# Designing a minibinder against a bacterial SCP2 domain-containing protein

The starting design is a 68-residue minibinder that lays its first helix against the target, a bacterial SCP2 domain-containing protein, with a little help from its second helix. All structures and binding outcomes here are computed, not measured.

Target sequence: MVNRREFLKNLGLGTTAIVVPGCAVNGQKKGVVDSIIIISSKIKRQLLGEATDTFVELLLSGMELSFYVFKDDDYQEHLRDFEGRYFEGRYLFQTTDETVVASATFRKGRMHVHKSAIDKWDVKVTFQDSEALRDYLFSKDLDIIDSIAKNKVEVDGNLNYIYKFGFMANDLLGRLKLGIG

Starting binder sequence: HKTESEIAHDKTWYAHVVFEMKRMDYKNTPKSDKKYELAKAKFLEAKRNLEAAKQRYKDVLAKEAAEQ

A model of the two together, with the target as the first chain:
């Protein structure tokens, strides 16, 4: 279990950096930090153990909240395209049998996450189960990537959007100190 | 069937994602690390590739506008 001190250390906000200007005792900002601590702990359990049907929702929800926590320019660039305009992308994630469905929409400098399908998407990621999706997004092992190419994860639509998503997800995990290893 | 401008746009998007990845790798590599010079070189290469892709995209858009 990650305590508050360890969580802040994982964010690069060690004991001496705990006092951040602009991180006033605003109830909503404190609530977001508490929420990302809870979600981070749940994501960590599924990275180290069995990934369950909630994995994609946890990842998307954690990413959505992360844009309120990590305000540095490098992280905020995930919300922009190559011309510096707000990124507009629509993602559908679902299992092959569609029993697990989640979507994310990037628009006007914000990420919005839903527990439902969207009719129009720029990229659709269909995965056999949550472990297949986790391995696709976060594996360092080429044999696992090759296994994904054997139809456990199918990507339809704009492949550049999934490359961008993969980079965002890996940046998030690095900042939360959740990398495997 | 993708148009020439759609192809150029997609290539620019790819170059942009690669640039962001290499920039982060370079920024996170200490100068004392033996991989520092390689990370810097990969970042500069990705930067050149992105700028070239942007220029090709602009050229394709200008070509299509002239054909209207």
């Amino acid at each position: 279990m990650v305590n508050r001190r360890e969580f802040l250390k994982n964010l690069g906000l060690g004991t001496t950096a705990i006092v951040v200007p602009g991180c006033a005792v605003n109830g909503q900002k404190k609530g977001v930090v508490d929420s990302i601590i809870i979600i981070s702990s749940k994501i960590k359990r599924q990275l180290l153990g069995e990934a369950t049907d909630t994995f994609v929702e946890l990842l998307l929800s954690g990413m959505e909240l992360s844009f309120y926590v990590f305000k540095d320019d490098d992280y905020q660039e995930h919300l922009r395209d190559f011309e510096g305009r707000y990124f507009e992308g629509r993602y559908l994630f679902q299992t092959t049998d569609e029993t697990v469905v989640a979507s994310a929409t990037f628009r006007k400098g914000r990420m919005h996450v839903h527990k439902s399908a969207i009719d129009k998407w720029d990229v659709k990621v269909t995965f056999q189960d949550s472990e297949a999706l986790r391995d696709y997004l976060f594996s360092k092992d080429l044999d696992i990537i090759d296994s994904i190419a054997k139809n456990k994860v199918e990507v339809d639509g704009n492949l550049n959007y999934i490359y961008k998503f993969g980079f965002m997800a890996n940046d998030l995990l690095g900042r939360l100190k959740l990398g495997i290893g | 069937h993708k148009t020439e401008s759609e192809i150029a746009h997609d290539k620019t998007w790819y170059a942009h994602v690669v640039f962001e990845m290499k920039r982060m790798d370079y920024k996170n590599t200490p100068k004392s690390d033996k991989k520092y010079e390689l990370a810097k070189a990969k970042f500069l290469e990705a930067k050149r590739n992105l700028e070239a892709a942007k220029q090709r995209y602009k050229d394709v858009l200008a070509k299509e506008a002239a054909e209207q």

At one end of the interface, the binder's His9, Thr12, Trp13, His16 and Tyr57 gather around the target's loop residue Phe82. In the middle, binder Tyr14 and Val17 meet target Tyr163, while binder Glu20, Met21 and Met24 meet target Phe167. At the far end, binder Arg23 and Lys27 form salt bridges with target Asp74. Every change below is made to the binder.

## Trial 1: Tyr14Phe

Tyr14, on the first helix, rests against the target's Tyr163. Introduced into the binder, Tyr14Phe gives a predicted affinity that is conserved. Phenylalanine keeps the contact, suggesting that the hydroxyl is dispensable. The starting design is retained.

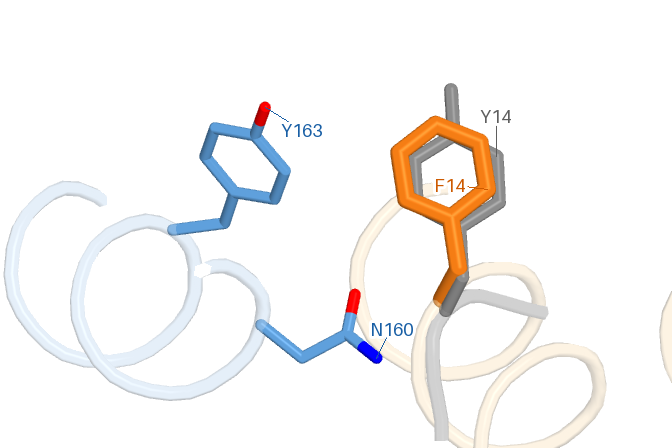
Tyr14Phe beside target Asn160 and Tyr163, with the old side chain gray, the new one orange and target residues blue. Here and below, any dashes link polar atoms that lie close in one sampled model; the description keeps to bonds found in a majority of the models.

## Trial 2: Tyr57Glu

Tyr57 reaches from the second helix to the target's Phe82. Put simply, Tyr57Glu is predicted to make this binder stick less tightly. The variant has no reliable pose, but a carboxylate is plausibly a poor partner for a nonpolar ring flanked by acidic residues. The change is dropped.

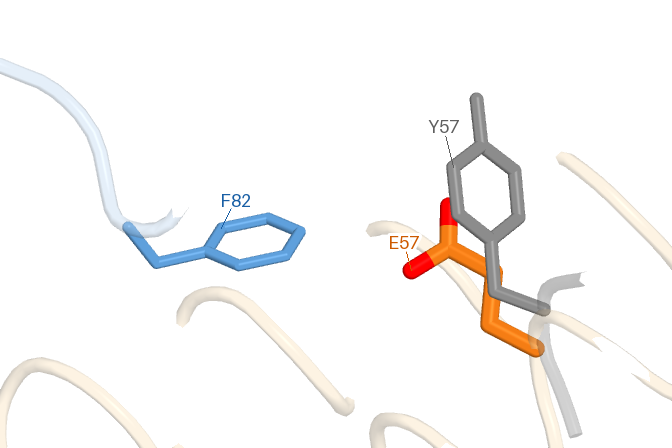
Tyr57Glu near target Phe82.

## Trial 3: Tyr57Leu

The same tyrosine, bordering target Phe82, now becomes leucine. With Tyr57Leu in place, the binder is expected to bind about as well as before. Leucine still touches Phe82, so a nonpolar side chain apparently need not be aromatic to serve here. Tyr57 stays.

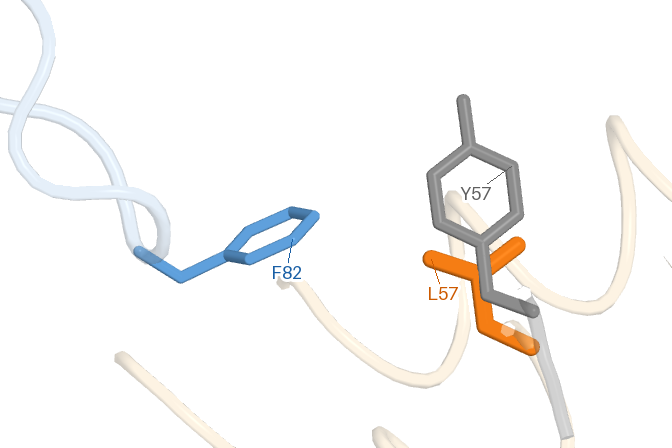
Tyr57Leu near target Phe82.

## Trial 4: Asp10His, Thr12Ala and Met24Lys

Asp10 has a backbone hydrogen bond with the target's Asn160, Thr12 touches Phe82, and Met24 lies against Asp74 and Phe167. Relative to the best design so far, these changes give an equivalent predicted binder.

His10 keeps the backbone bond, adds another hydrogen bond to Asn160 and touches Asn158. Ala12 still meets Phe82. Lys24 stays against Phe167 and exchanges the Asp74 contact for a salt bridge with Asp171. Gains and losses may cancel, and the set is not kept.

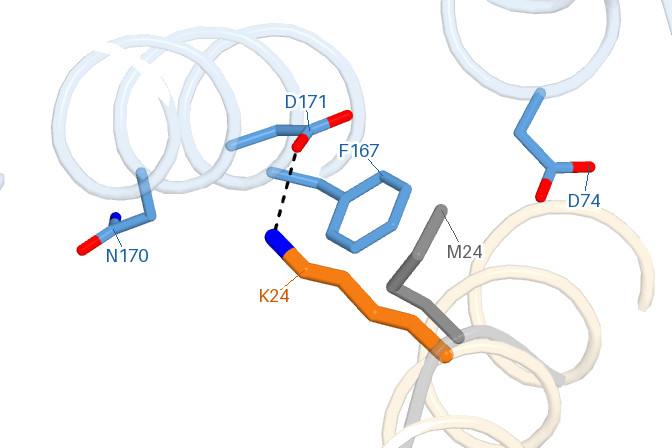
Met24Lys among target Asp74, Phe167, Asn170 and Asp171.

## Trial 5: Met21Lys

Met21 leans on the target's Phe167. With Met21Lys in place, the modelled binder appears to match the best design so far. Lysine also contacts the ring, probably because its hydrocarbon stem can stand in for methionine. Met21 is retained.

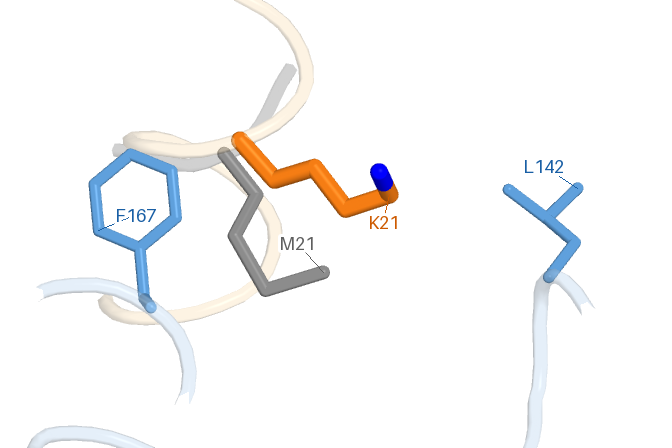
Met21Lys near target Leu142 and Phe167.

## Trial 6: Asp10Ala, Lys27Glu and Lys54Arg

Asp10 bonds through the backbone to the target's Asn160, Lys27 pairs with Asp74, and Lys54, on the second helix, only grazes Phe82. Together, these changes appear detrimental to predicted binding, and they are discarded.

No dependable pose emerges. Putting a negative charge opposite Asp74 is a plausible cause, although its effect cannot be separated from the other two changes.

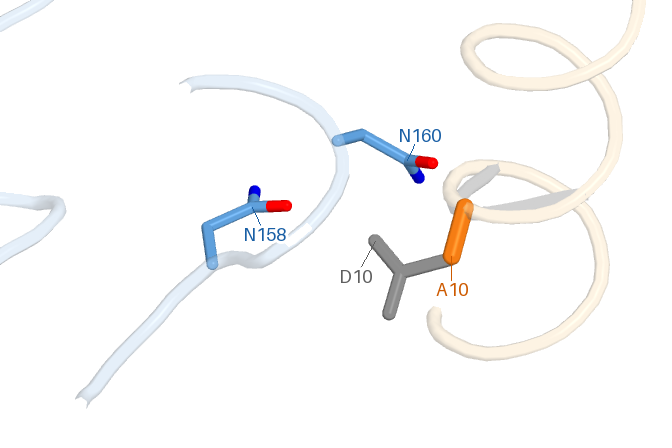
Asp10Ala near target Asn158 and Asn160, with the variant laid onto the earlier design's pose.

## Trial 7: Thr12Leu

Thr12 belongs to the cluster around the target's Phe82. Introduced alone, Thr12Leu gives a computed affinity that is compromised, and the model cannot place the binder with confidence. Since alanine was tolerated here alongside other changes, leucine may simply be too bulky. Thr12 stays.

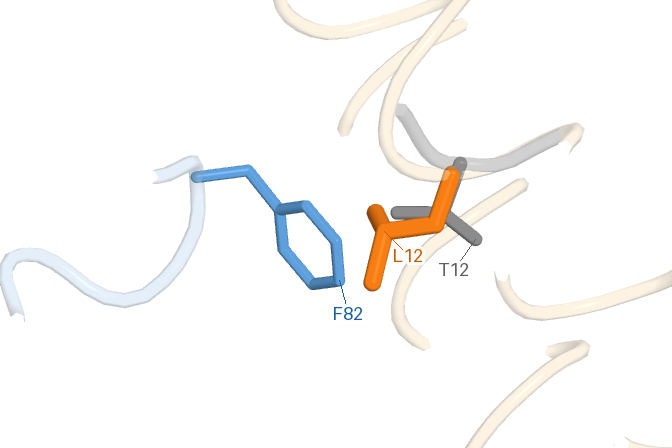
Thr12Leu near target Phe82, with the variant laid onto the earlier design's pose.

## Trial 8: Tyr57Val

Tyr57, the second helix's link to target Phe82, becomes valine. In short, Tyr57Val is predicted to loosen the binder's hold, and it is dropped.

The pose is uncertain. Tyrosine and leucine both serve here while glutamate and valine do not, so the position seems to need nonpolar character and sufficient reach. Valine's branching near the backbone also suits a helix less well.

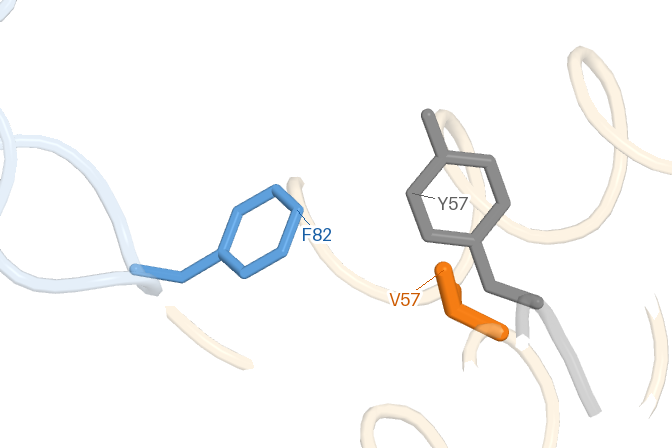
Tyr57Val near target Phe82.

## Trial 9: Asp10Ala, Glu20Val and Arg23Glu

Asp10 has its backbone bond to the target's Asn160, Glu20 lies against Phe167, and Arg23 pairs with Asp74. With these changes in place, the binder is expected to bind worse, so none is kept.

Again there is no trustworthy pose. Like trial 6, this trial reverses a charge facing Asp74, which could cause repulsion. Both also contain Asp10Ala, however, so the cause remains open.

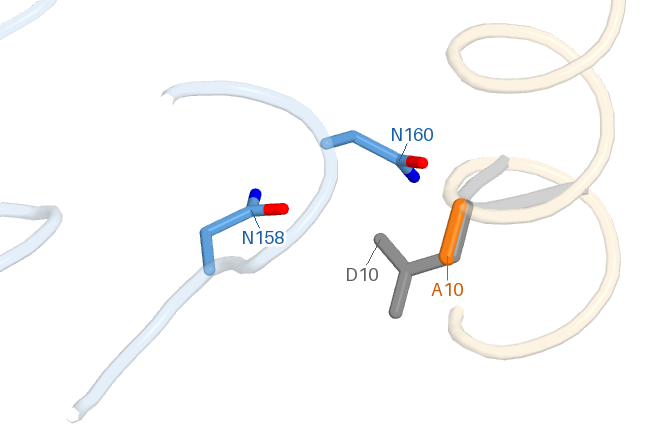
Asp10Ala beside target Asn158 and Asn160, with the variant superimposed on the earlier design's pose.

## Trial 10: Val17Leu

Val17 sits midway along the binding helix, against the target's Tyr163 and Lys164. Relative to the best design so far, Val17Leu makes a far better predicted binder, and it is carried forward.

Leucine keeps both contacts and also reaches Asn160. Elsewhere, binder Asp10 gains a hydrogen bond to target Asn158 and Met24 meets Asp171, while Trp13 loses touch with Asp81 and Lys164. The longer side chain probably fills space that valine left open, and leucine's preference for helices may help.

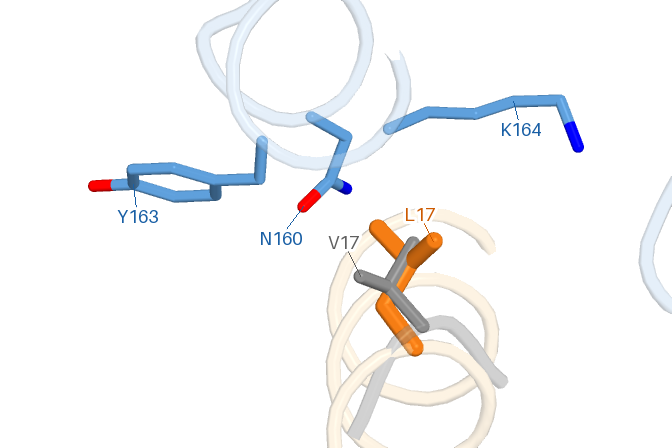
Val17Leu against target Asn160, Tyr163 and Lys164.

## Trial 11: Tyr14Arg, Leu17Ala and Glu20Asp

Tyr14 touches the target's Tyr163, Leu17 spans Asn160, Tyr163 and Lys164, and Glu20 meets Phe167. With these three changes, the modelled binder appears to fall far short of the best design so far. They are discarded.

Arg14 and Asp20 make no lasting contact, and Ala17 reaches only Tyr163. The binder shifts, losing the links from its Asp10 to Asn158, Trp13 to Tyr161 and Arg23 to Asp74. Stripping nonpolar surface from the centre likely unseats the helix, though no single change can be blamed.

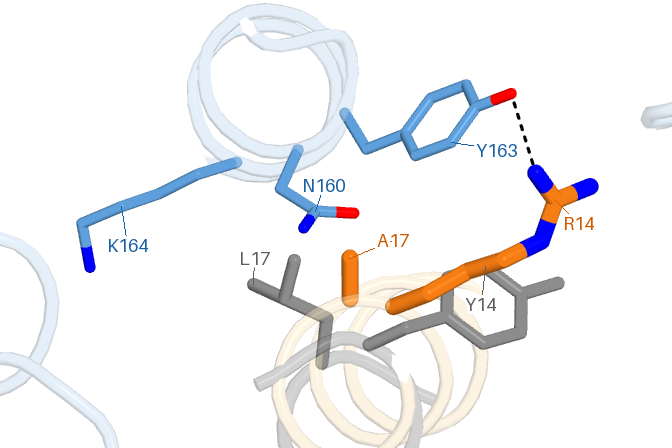
Leu17Ala and Tyr14Arg near target Asn160, Tyr163 and Lys164.

## Trial 12: His9Tyr, His16Glu and Glu20Leu

His9 and His16 both touch the target's Phe82, and Glu20 rests on Phe167. These changes appear beneficial to predicted binding, and all three join Leu17 in the best design so far.

Tyr9 keeps the Phe82 contact and hydrogen-bonds to Asp81. Glu16 still meets Phe82, and Leu20 offers Phe167 a wholly nonpolar partner. Binder Trp13 also regains target Lys164, and Arg23 adds a salt bridge with Glu77. Both the new bond and the better match to Phe167 could contribute, but the credit belongs to the set.

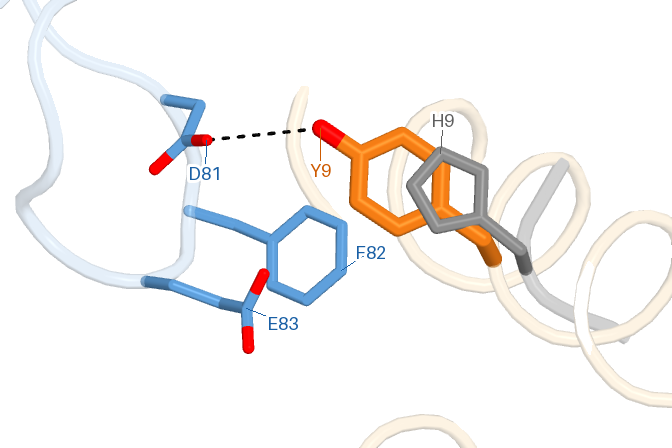
His9Tyr near target Asp81, Phe82 and Glu83.

## Trial 13: Ala41Lys

Ala41, on the second helix, has no persistent contact with the target. Introduced into the binder, Ala41Lys leaves the predicted affinity essentially unchanged. Lysine finds no partner either, presumably because it lies away from the interface. Ala41 stays.

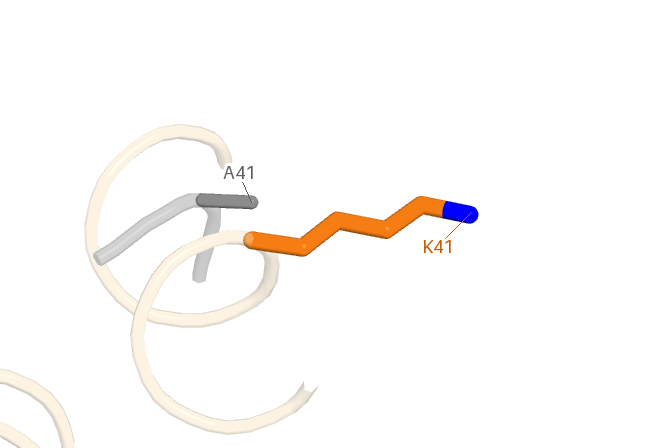
Ala41Lys, with no target residue close enough to be drawn.

## Trial 14: Trp13Gln, Tyr14Thr and Glu16Leu

Trp13 nestles among the target's Phe82, Phe87, Asn160, Tyr161 and Lys164. Tyr14 touches Tyr163, and Glu16 touches Phe82. Put simply, these changes are predicted to make the binder stick less tightly, and they are dropped.

Gln13 touches only Asp81 and Phe82, hydrogen-bonding to the latter's backbone. Thr14 exchanges Tyr163 for a hydrogen bond to Asn160, and Leu16 stays against Phe82. Binder Leu17 loses Asn160, while Tyr9 leans on Asp81 and Lys54 on Phe82. The new contacts seem unable to make up for two lost aromatic side chains, although neither loss is tested alone.

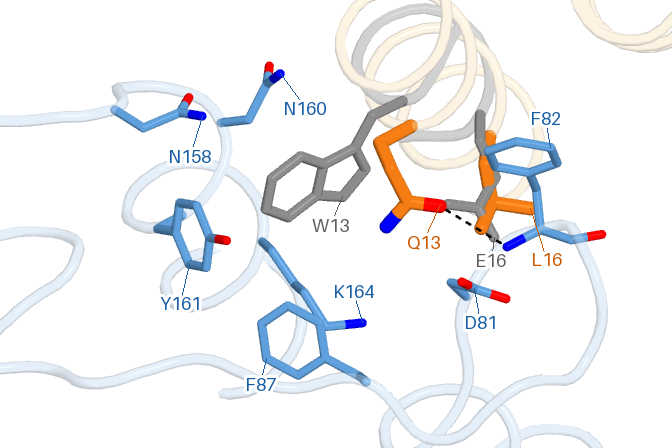
Trp13Gln and Glu16Leu near target Phe82, Phe87, Asn160, Tyr161 and Lys164.

## Trial 15: Met21Tyr

Met21 contacts only the target's Phe167. With Met21Tyr in place, the binder is expected to bind about the same, so methionine is retained.

Tyrosine additionally reaches Lys140 and Leu142 and hydrogen-bonds to the backbone of Tyr163 and Phe167. Binder Tyr57 gains target Glu83, and Met24 trades Asp171 for Asn170, but Arg23 loses its salt bridges to Asp74 and Glu77. That loss may offset the broader contact.

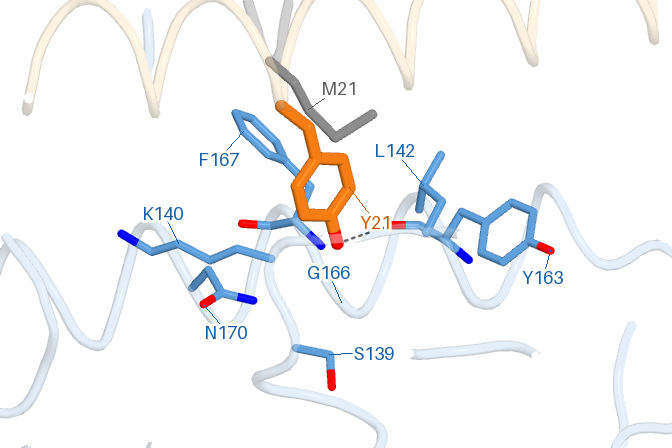
Met21Tyr among target Lys140, Leu142, Tyr163 and Phe167.

## Trial 16: Ala53Gly

Ala53, on the second helix, makes no lasting contact with the target. Relative to the best design so far, Ala53Gly gives an equivalent predicted binder. Glycine makes no contact either, and although neighbouring Lys54 settles against target Phe82, this brings no evident benefit. The change is not kept.

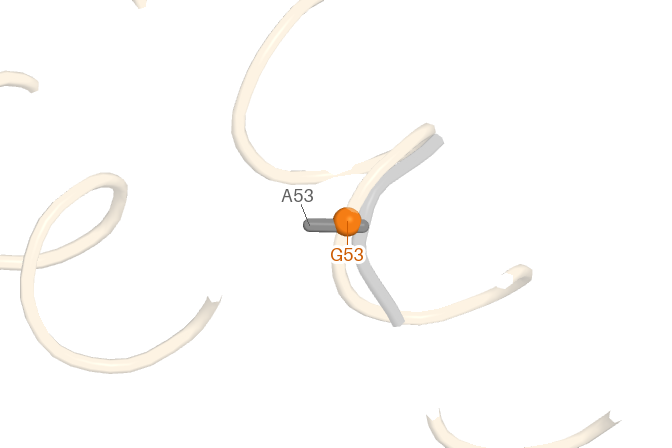
Ala53Gly, with no target residue near enough to be shown.

## What this target wants from a binder

The best design overall comes from trial 12 and carries His9Tyr, His16Glu, Val17Leu and Glu20Leu. It is predicted to bind far better than the starting design, with a confidently modelled interface.

Final binder sequence: HKTESEIAYDKTWYAELVFLMKRMDYKNTPKSDKKYELAKAKFLEAKRNLEAAKQRYKDVLAKEAAEQ

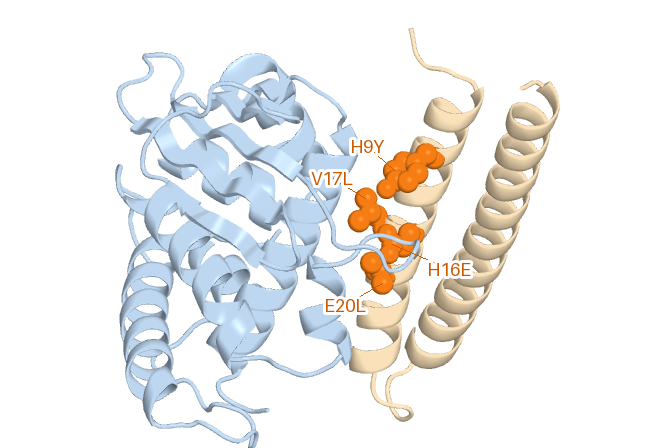
The final complex, with the target pale blue, the binder pale orange and side chains that differ from the start as orange spheres.

The predictions favor a helix with a substantial nonpolar centre. The clearest evidence is for leucine at binder position 17, against target Asn160, Tyr163 and Lys164. Around it, they favor tryptophan at 13, between the target's loop and helix, and an aromatic ring at 14, against Tyr163. Leucine at 20 facing Phe167, Tyr9 bonding to Asp81 and Glu16 beside Phe82 are favored as a group.

Near target Phe82, the predictions favor a small residue at binder position 12 and tyrosine or leucine at 57. At the edges, the best design keeps Asp10 by target Asn158 and Asn160, and positive charges at 23 and 27 facing the acidic patch of Asp74 and Glu77. Position 21 accepts methionine, lysine or tyrosine, and the changes tried at 41 and 53 make little difference.

The predictions argue against leucine at 12 and against valine or glutamate at 57. Less certainly, because these changes came in groups, they argue against small or polar replacements at 13, 14 and 17, alanine at 10, and negative charges opposite Asp74.